# Side chain by side chain: a minibinder for an ImmA/IrrE metallo-endopeptidase

The target is an ImmA/IrrE family metallo-endopeptidase from Microbacteriaceae.

Target sequence: MWLPDHNLIVIRSGMRAIHDRSTLAHELAHAHLGHRDDRPKHEVMADRTAAEWMIDYDECIHVMRWCPDAHRLATELGVSTRLLRTFLNVHRLAS

Starting minibinder: MKFVLATLYLDGEIEIDIFNDIDSLIKSLRSLPLEEIKDVDAGIVAGDMSDEEIRDFFIKEFQ

A model of the two together, with the target as the first chain:
């Protein structure tokens, strides 16, 4: 989704918007970081960037006090389980 | 550099928001009423597109 003649990057989330917010953030992270090719470390960097963008640390801690199930926690935070798992790992919150 | 969030709502309304930084785009993305949305596109504009050109481009992308 790269338009070099306009220096424009276009990112589409598709037709299933409920969880596509996390996908859009992940793709925005690739664009923000300047990723132009498919390298494994680029996926890790994009996941980490998107997770930090979409999840507030204090909100996550607050919800975790009453919501121990990771699937429910992801739903309450409005993100995919992939981004939540990334966030928990980066912050050493996974038990 | 401009950051664009383009939203197509289920009722057919199109909203194009243009921001000066990525954090503002992300804040808006986080607040979207996902139950009312059919599609979402984003963009990063480093070139000389005017706001009107950006709006026209993203509106056309939903058509």
């Amino acid at each position: 989704m790269w338009l070099p003649d306009h220096n424009l990057i276009v990112i589409r989330s598709g037709m299933r918007a409920i969880h596509d917010r996390s996908t859009l953030a992940h793709e925005l992270a690739h664009a923000h970081l300047g990723h132009r090719d498919d390298r494994p470390k680029h996926e890790v960097m994009a996941d980490r960037t998107a997770a930090e963008w979409m999840i507030d640390y204090d909100e996550c801690i607050h919800v975790m006090r009453w919501c121990p199930d990771a699937h429910r926690l992801a739903t309450e935070l409005g993100v995919s389980t992939r981004l939540l798992r990334t966030f928990l790992n980066v912050h050493r919150l996974a038990s | 550099m401009k950051f664009v969030l383009a939203t197509l709502y289920l009722d057919g309304e199109i909203e194009i928001d243009i921001f000066n930084d990525i954090d503002s785009l992300i804040k808006s993305l986080r607040s979207l009423p996902l139950e009312e949305i059919k599609d979402v596109d984003a963009g990063i504009v480093a070139g000389d597109m005017s706001d009107e050109e950006i709006r026209d481009f993203f509106i056309k992308e939903f058509q």

Every structure and effect described here is a computer prediction, judged at the binding interface, rather than a measurement.

## The helices and a neighboring loop

The first mutant is L34H+F57E. The binder's L34, in the loop after helix 1, rests against the target's I18 and R21, while F57, in helix 2, covers the target's L3, L8 and V10. The calculation has no real preference, so the starting design remains the parent, the one new swaps are made on. H34 gives up I18 but hydrogen-bonds to R21, and E57 only grazes L3. The phenylalanine may be dispensable, or the new bond may offset its loss.

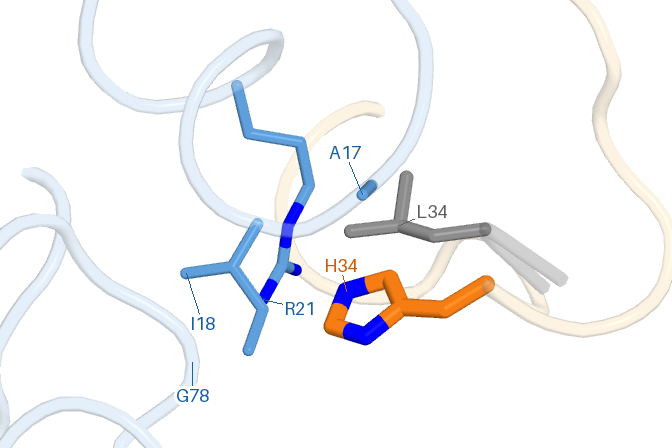
L34H near the target's A17, I18 and R21, with the old side chain gray, the new one orange and target residues blue. Dashes in these pictures mark polar contacts in a single prediction; a bond that most other predictions lack is treated as absent in the text.

L29A+F57I shrinks that same phenylalanine along with L29, which reaches from helix 1 to the target's R21, L24 and M54. This pair is disfavored, and the binder cannot be placed reliably. Since a harsher swap at 57 was tolerated, the lost leucine is the likelier cause.

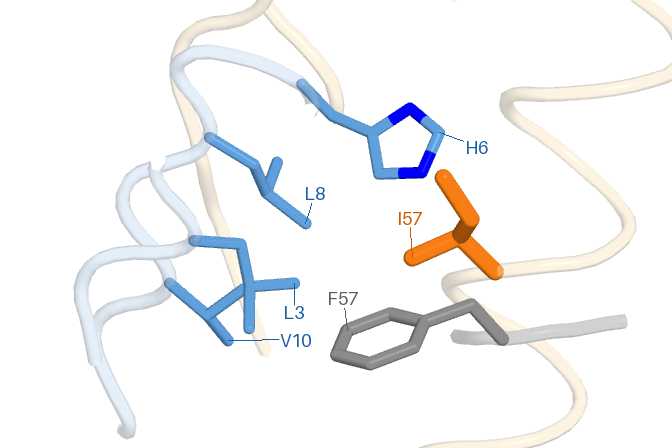
F57I beside the target's L3, H6, L8 and V10.

L29D+A42V+M49F revisits the leucine and enlarges two other residues. A42, in strand 3, pairs its backbone with the target's I11 and meets L24 and L28; M49, in a loop, lies against the target's H6 and L8. The calculation disfavors the mutant and again finds no trustworthy arrangement. Burying an aspartate or crowding the strand could each be responsible.

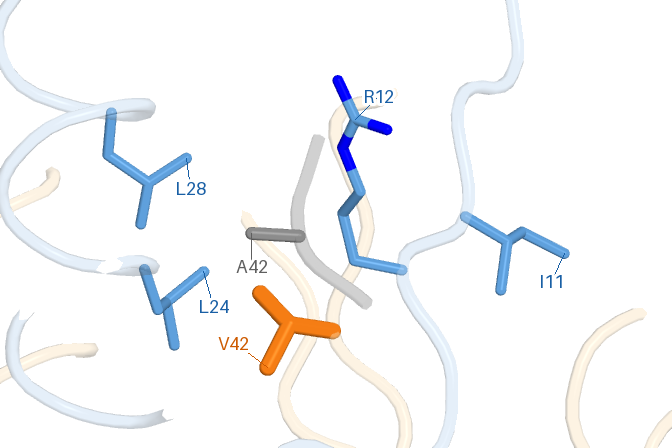
A42V among the target's I11, R12, L24 and L28.

## Along strand 3

In D41I+G43A, the outgoing aspartate leans on the target's R12 and the glycine skims its I9. The result is a draw, and the parent stays. I41 still meets R12, and A43 gains the target's V10. The binder's A46 picks up N7, but its D39 and V40 lose hydrogen bonds to S13, so gains and losses may cancel.

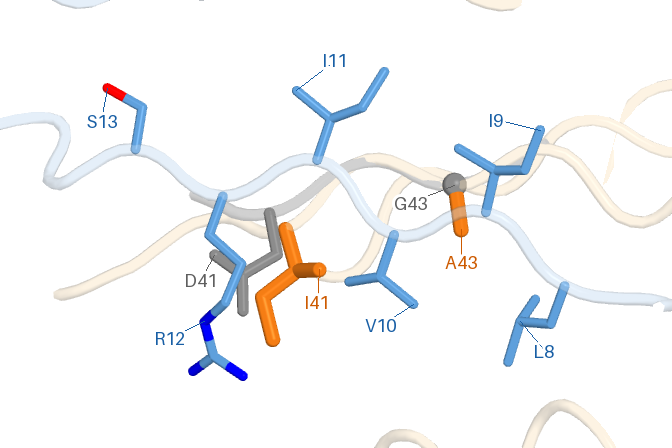
D41I+G43A along the target's L8 through S13.

V40A+D41K changes the same aspartate and its neighbor V40, which makes backbone hydrogen bonds with the target's S13 and touches L24. The calculation favors this mutant, making it the new parent. A40 now sits against the target's M15, while K41 lies close to R12, another positive charge. That should be repulsive, so the contacts offer no clear explanation for the gain.

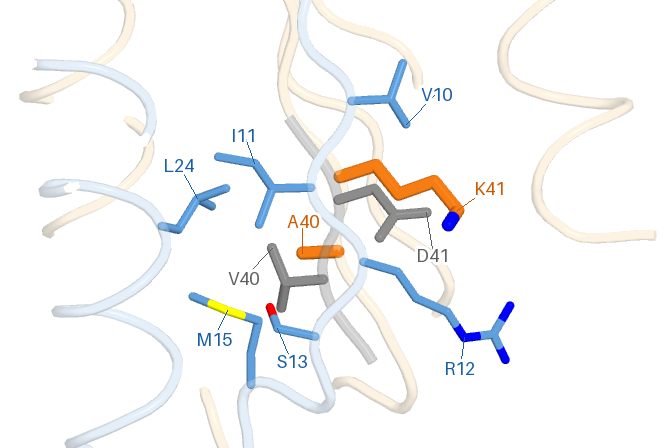
V40A+D41K with the target's V10 through S13, M15 and L24.

Next comes A42G+E61Y. The alanine's methyl group nestles against the target's L24 and L28, and E61, in helix 2, now only brushes its V10 and R12. The pair is disfavored. G42 keeps just faint contact with the leucines, Y61 settles on V10, and the binder's K41 is no longer close to R12. Either swap could carry the cost.

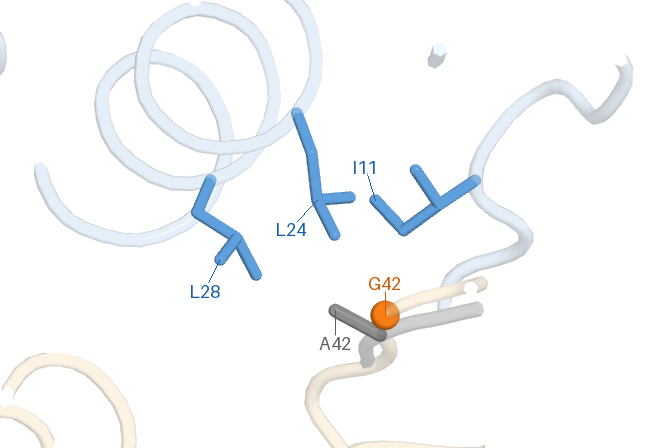
A42G facing the target's I11, L24 and L28.

## Helix 1, the loops and the strand

R30W+K38Q replaces a well-connected residue and a marginal one. R30, in helix 1, hydrogen-bonds through its backbone to the target's R21, bonds to the backbone of W53 and lies against M54. K38, in strand 3, just reaches the target's M15. The calculation disfavors the mutant, which has no dependable placement. A rigid tryptophan probably cannot reproduce arginine's long, flexible reach.

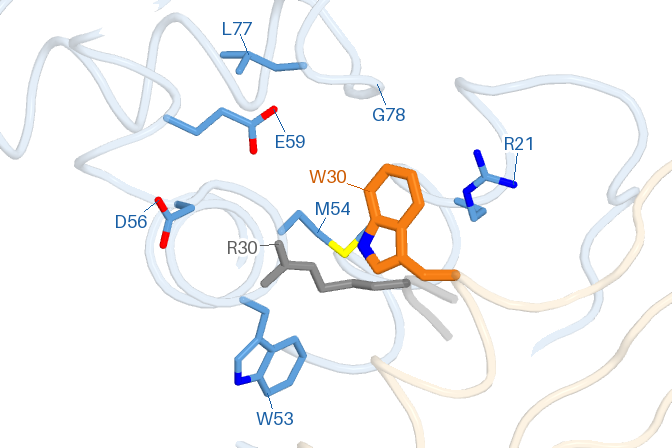
R30W amid target residues including R21, W53, M54 and D56.

L32I+A46G alters two binder loop residues that lightly touch the target's M15 and N7, respectively. It makes no appreciable difference and is not carried forward. I32 grazes the target's R21 and G46 has no lasting contact, consistent with little being at stake.

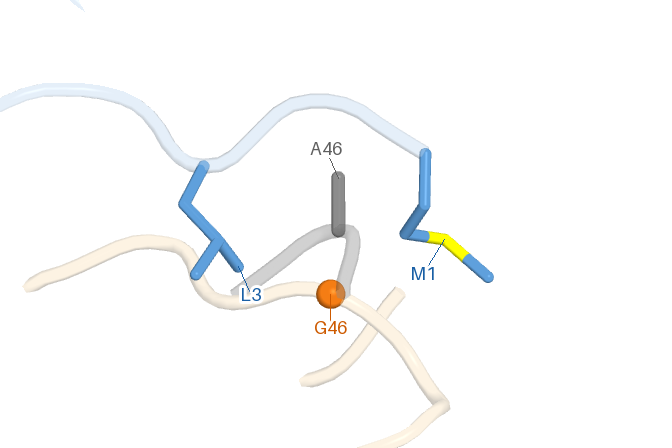
A46G near the target's M1 and L3, with the old binder laid onto the new pose.

A42G+G43A+A46P combines two earlier swaps with a proline. In the parent, A42 meets the target's L24 and L28, while G43 and A46 skim its I9 and N7. The trio is favored and becomes the parent. G42 and A43 make only light contacts and P46 no stable ones, but the binder's I44 now rests on the target's H32, and K41 loses its close approach to R12. The strand may have found a better seat. A42G was also in a disfavored mutant, so its effect cannot be read apart from its companions.

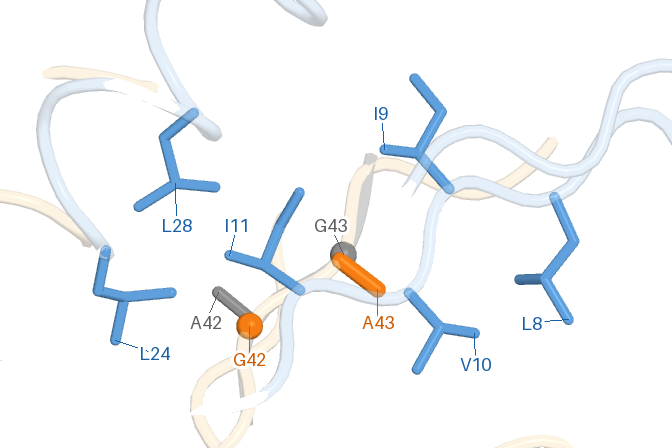
A42G+G43A beside the target's L8 through I11, L24 and L28.

L10I+R30E pairs a loop residue that has no regular target contact with the arginine that engages the target's R21, W53 and M54. The calculation strongly disfavors it. I10 stays out of the interface. E30 keeps the backbone bond to R21 and the contact with M54, but loses the bond to W53's backbone. The likely reason is that glutamate's side chain, unlike arginine's, cannot donate a hydrogen bond to a carbonyl.

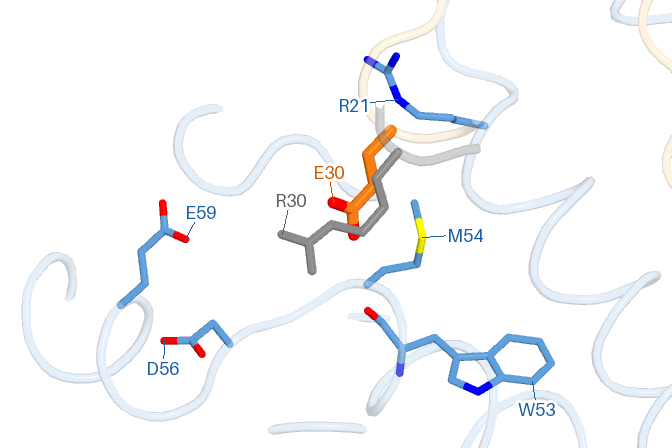
R30E with the target's R21, W53, M54, D56 and E59.

## Strand 3 and its surroundings

D39F+G42R puts two large side chains on the strand. D39 brushes the target's S13, G14 and M15, and G42 lies lightly along its I9, V10, I11, L24 and L28. This mutant is heavily disfavored, with no credible model of the complex. A long, charged arginine probably fits badly in that hydrophobic spot, though F39 may share the blame.

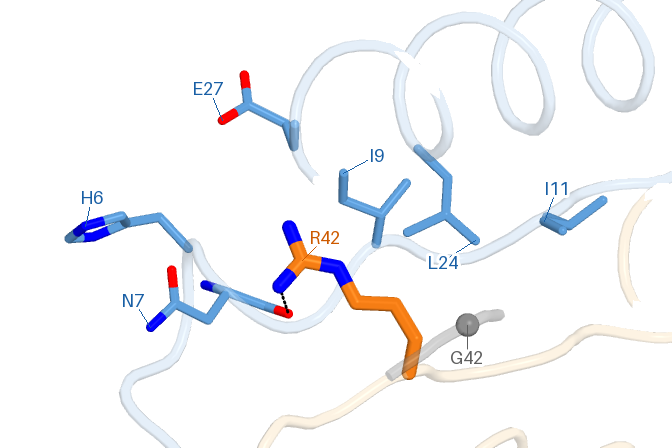
G42R among the target's H6, N7, I9, I11, L24 and E27.

In L34F+D39P+K41E, the leucine starts against the target's A17 and R21, the aspartate near S13 through M15, and the lysine just within reach of I11 and R12. The calculation disfavors the combination. F34 meets the target's D20 and R21, P39 meets R12, and E41 meets V10. The binder also gains backbone hydrogen bonds to R21 and S13, but its R30 lets go of W53's backbone. That loss may outweigh the additions.

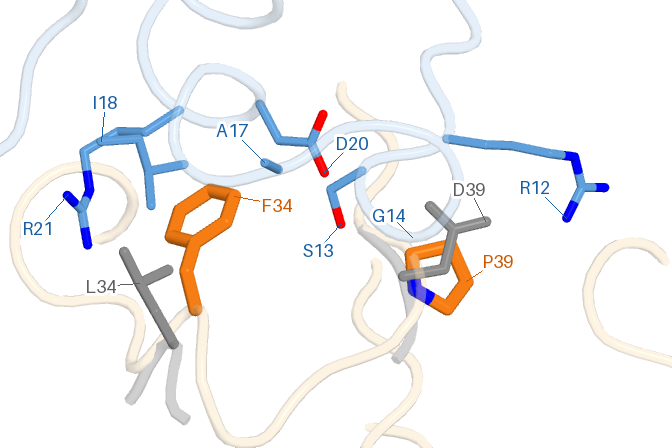
L34F+D39P near target residues including R12, A17, D20 and R21.

K41D+G42A restores two starting residues, replacing a lysine that skims the target's I11 and R12 and a glycine that skims its I9 through I11, L24 and L28. The reversal is disfavored. Yet D41 forms a salt bridge with R12, and A42 regains the two leucines. Both look attractive, and the contacts do not explain the outcome.

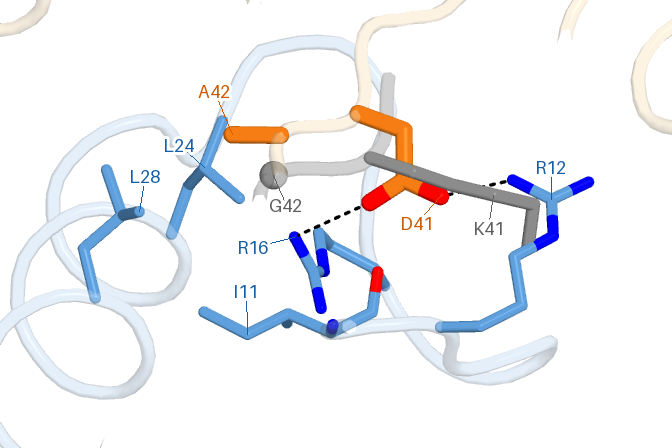
G42A+K41D with the target's I11, R12, R16, L24 and L28.

L25V+A40Y shortens a helix 1 leucine that presses on the target's L28 and enlarges an alanine that brushes its I11 through S13. It is disfavored by a wide margin. V25 loses L28, while Y40 reaches the target's D20 and hydrogen-bonds to R21's backbone. The binder's I22 and I44 both come away from the target's H32, suggesting that the shorter residue, the bulkier one or both unseat the wider hydrophobic surface.

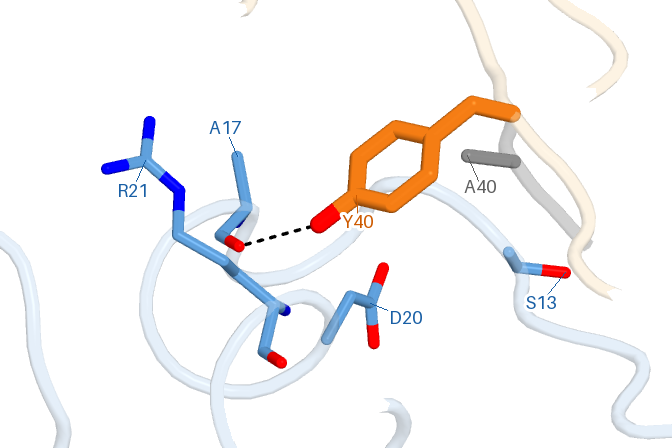
A40Y near the target's S13, A17, D20 and R21.

L29Q+I37Y+D39H returns to the leucine lying against the target's R21, L24, A25 and M54. The binder's I37, in a loop, only grazes M15, and D39 grazes S13 through M15. The calculation disfavors this mutant. Q29 keeps most of the leucine's neighbors and bonds to R21's backbone, but loses A25. Y37 touches the target's A17 and bonds to its backbone, and H39 meets G14. The new bonds may not repay the cost of burying a polar amide at 29.

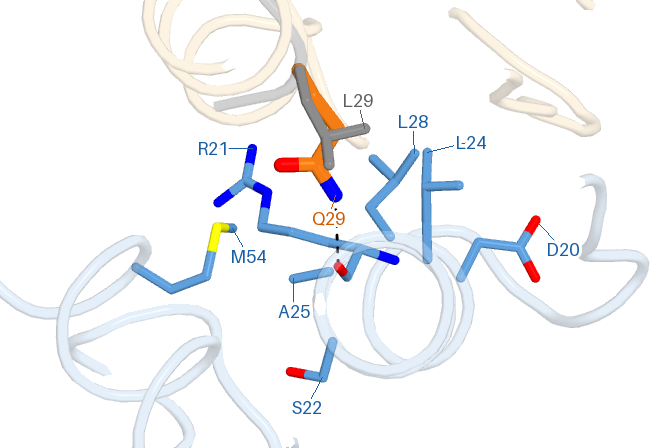
L29Q surrounded by target residues including R21, L24, A25 and M54.

## The rim and beyond

I37V+F62L trims the isoleucine that skims the target's M15 and a helix 2 phenylalanine with no persistent target contact. The mutant is favored and takes over as parent. Neither new residue holds on to the target, so any benefit is presumably indirect, perhaps through the binder's own packing.

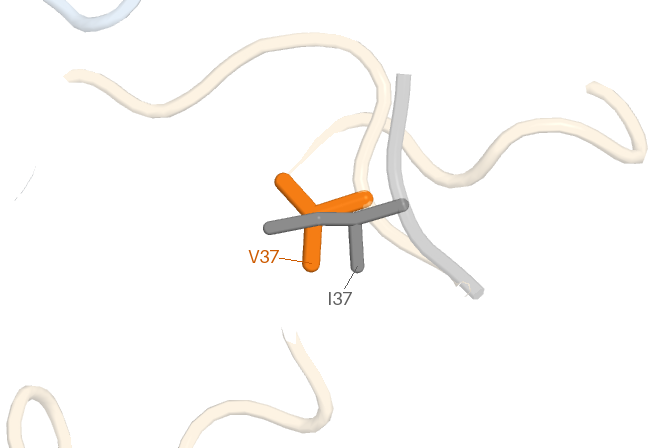
I37V, with no target residue close enough to draw.

F3Y+I16V changes residues in the binder's strands 1 and 2, neither in regular contact with the target. The calculation favors the pair, and both swaps are kept. Y3 and V16 also stay clear of the target, leaving the gain unexplained by contacts.

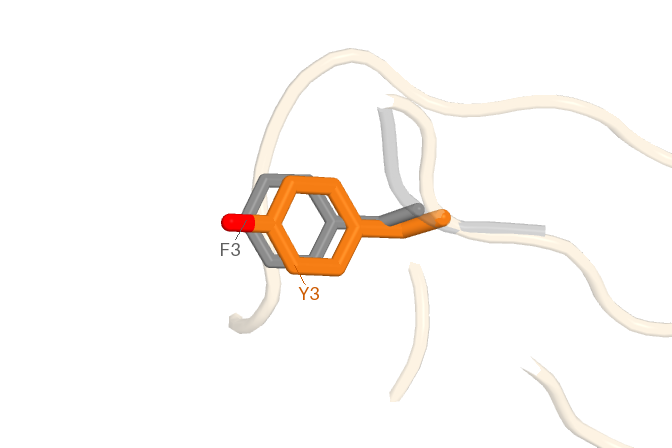
F3Y, with no target residue near enough to show.

## What the target wants

The best design carries F3Y+I16V+I37V+V40A+D41K+A42G+G43A+A46P+F62L. The calculation strongly favors it over the start, and its interface is predicted with confidence.

Final minibinder: MKYVLATLYLDGEIEVDIFNDIDSLIKSLRSLPLEEVKDAKGAIVPGDMSDEEIRDFFIKELQ

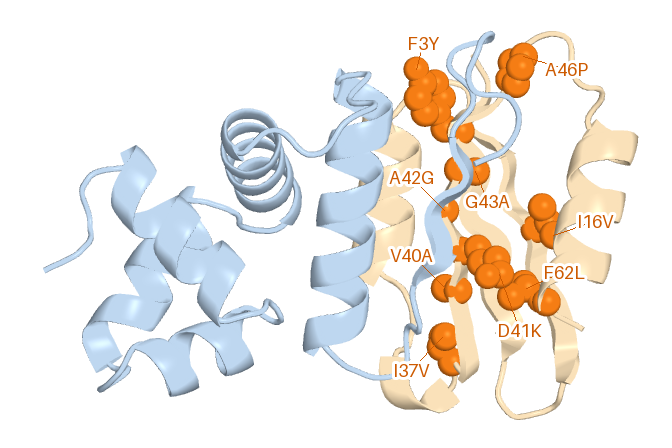
The whole final complex, with the target pale blue, the binder pale orange and side chains that differ from the start as orange spheres.

The predictions favor a mostly hydrophobic face built on the binder's helix 1. I22 covers the target's H32 and W53, I26 meets W53, L25 meets L28, and L29 lies against R21, L24 and A25. Arginine at binder position 30 adds a hydrogen bond to the backbone of the target's W53 and contact with M54. Every mutant that changes L25, L29 or R30 is disfavored, although each includes other swaps.

Around that face, the binder's L34 meets the target's A17, I18 and R21, I44 meets A31 and H32, and F57 meets W2. Positions 34 and 57 appear more forgiving, having accepted histidine and glutamate together, while I22, I26 and I44 are never varied.

On the binder's strand 3, the predictions favor small residues at 40, 42 and 43, in combination with K41 and P46. They argue against bulk at 40 or 42, a small or polar residue at 29, and anything that breaks R30's bond to the target's W53. An extra hydrogen bond or a salt bridge to the target's R12 does not by itself signal a better design, and modest swaps away from the interface can be favored too.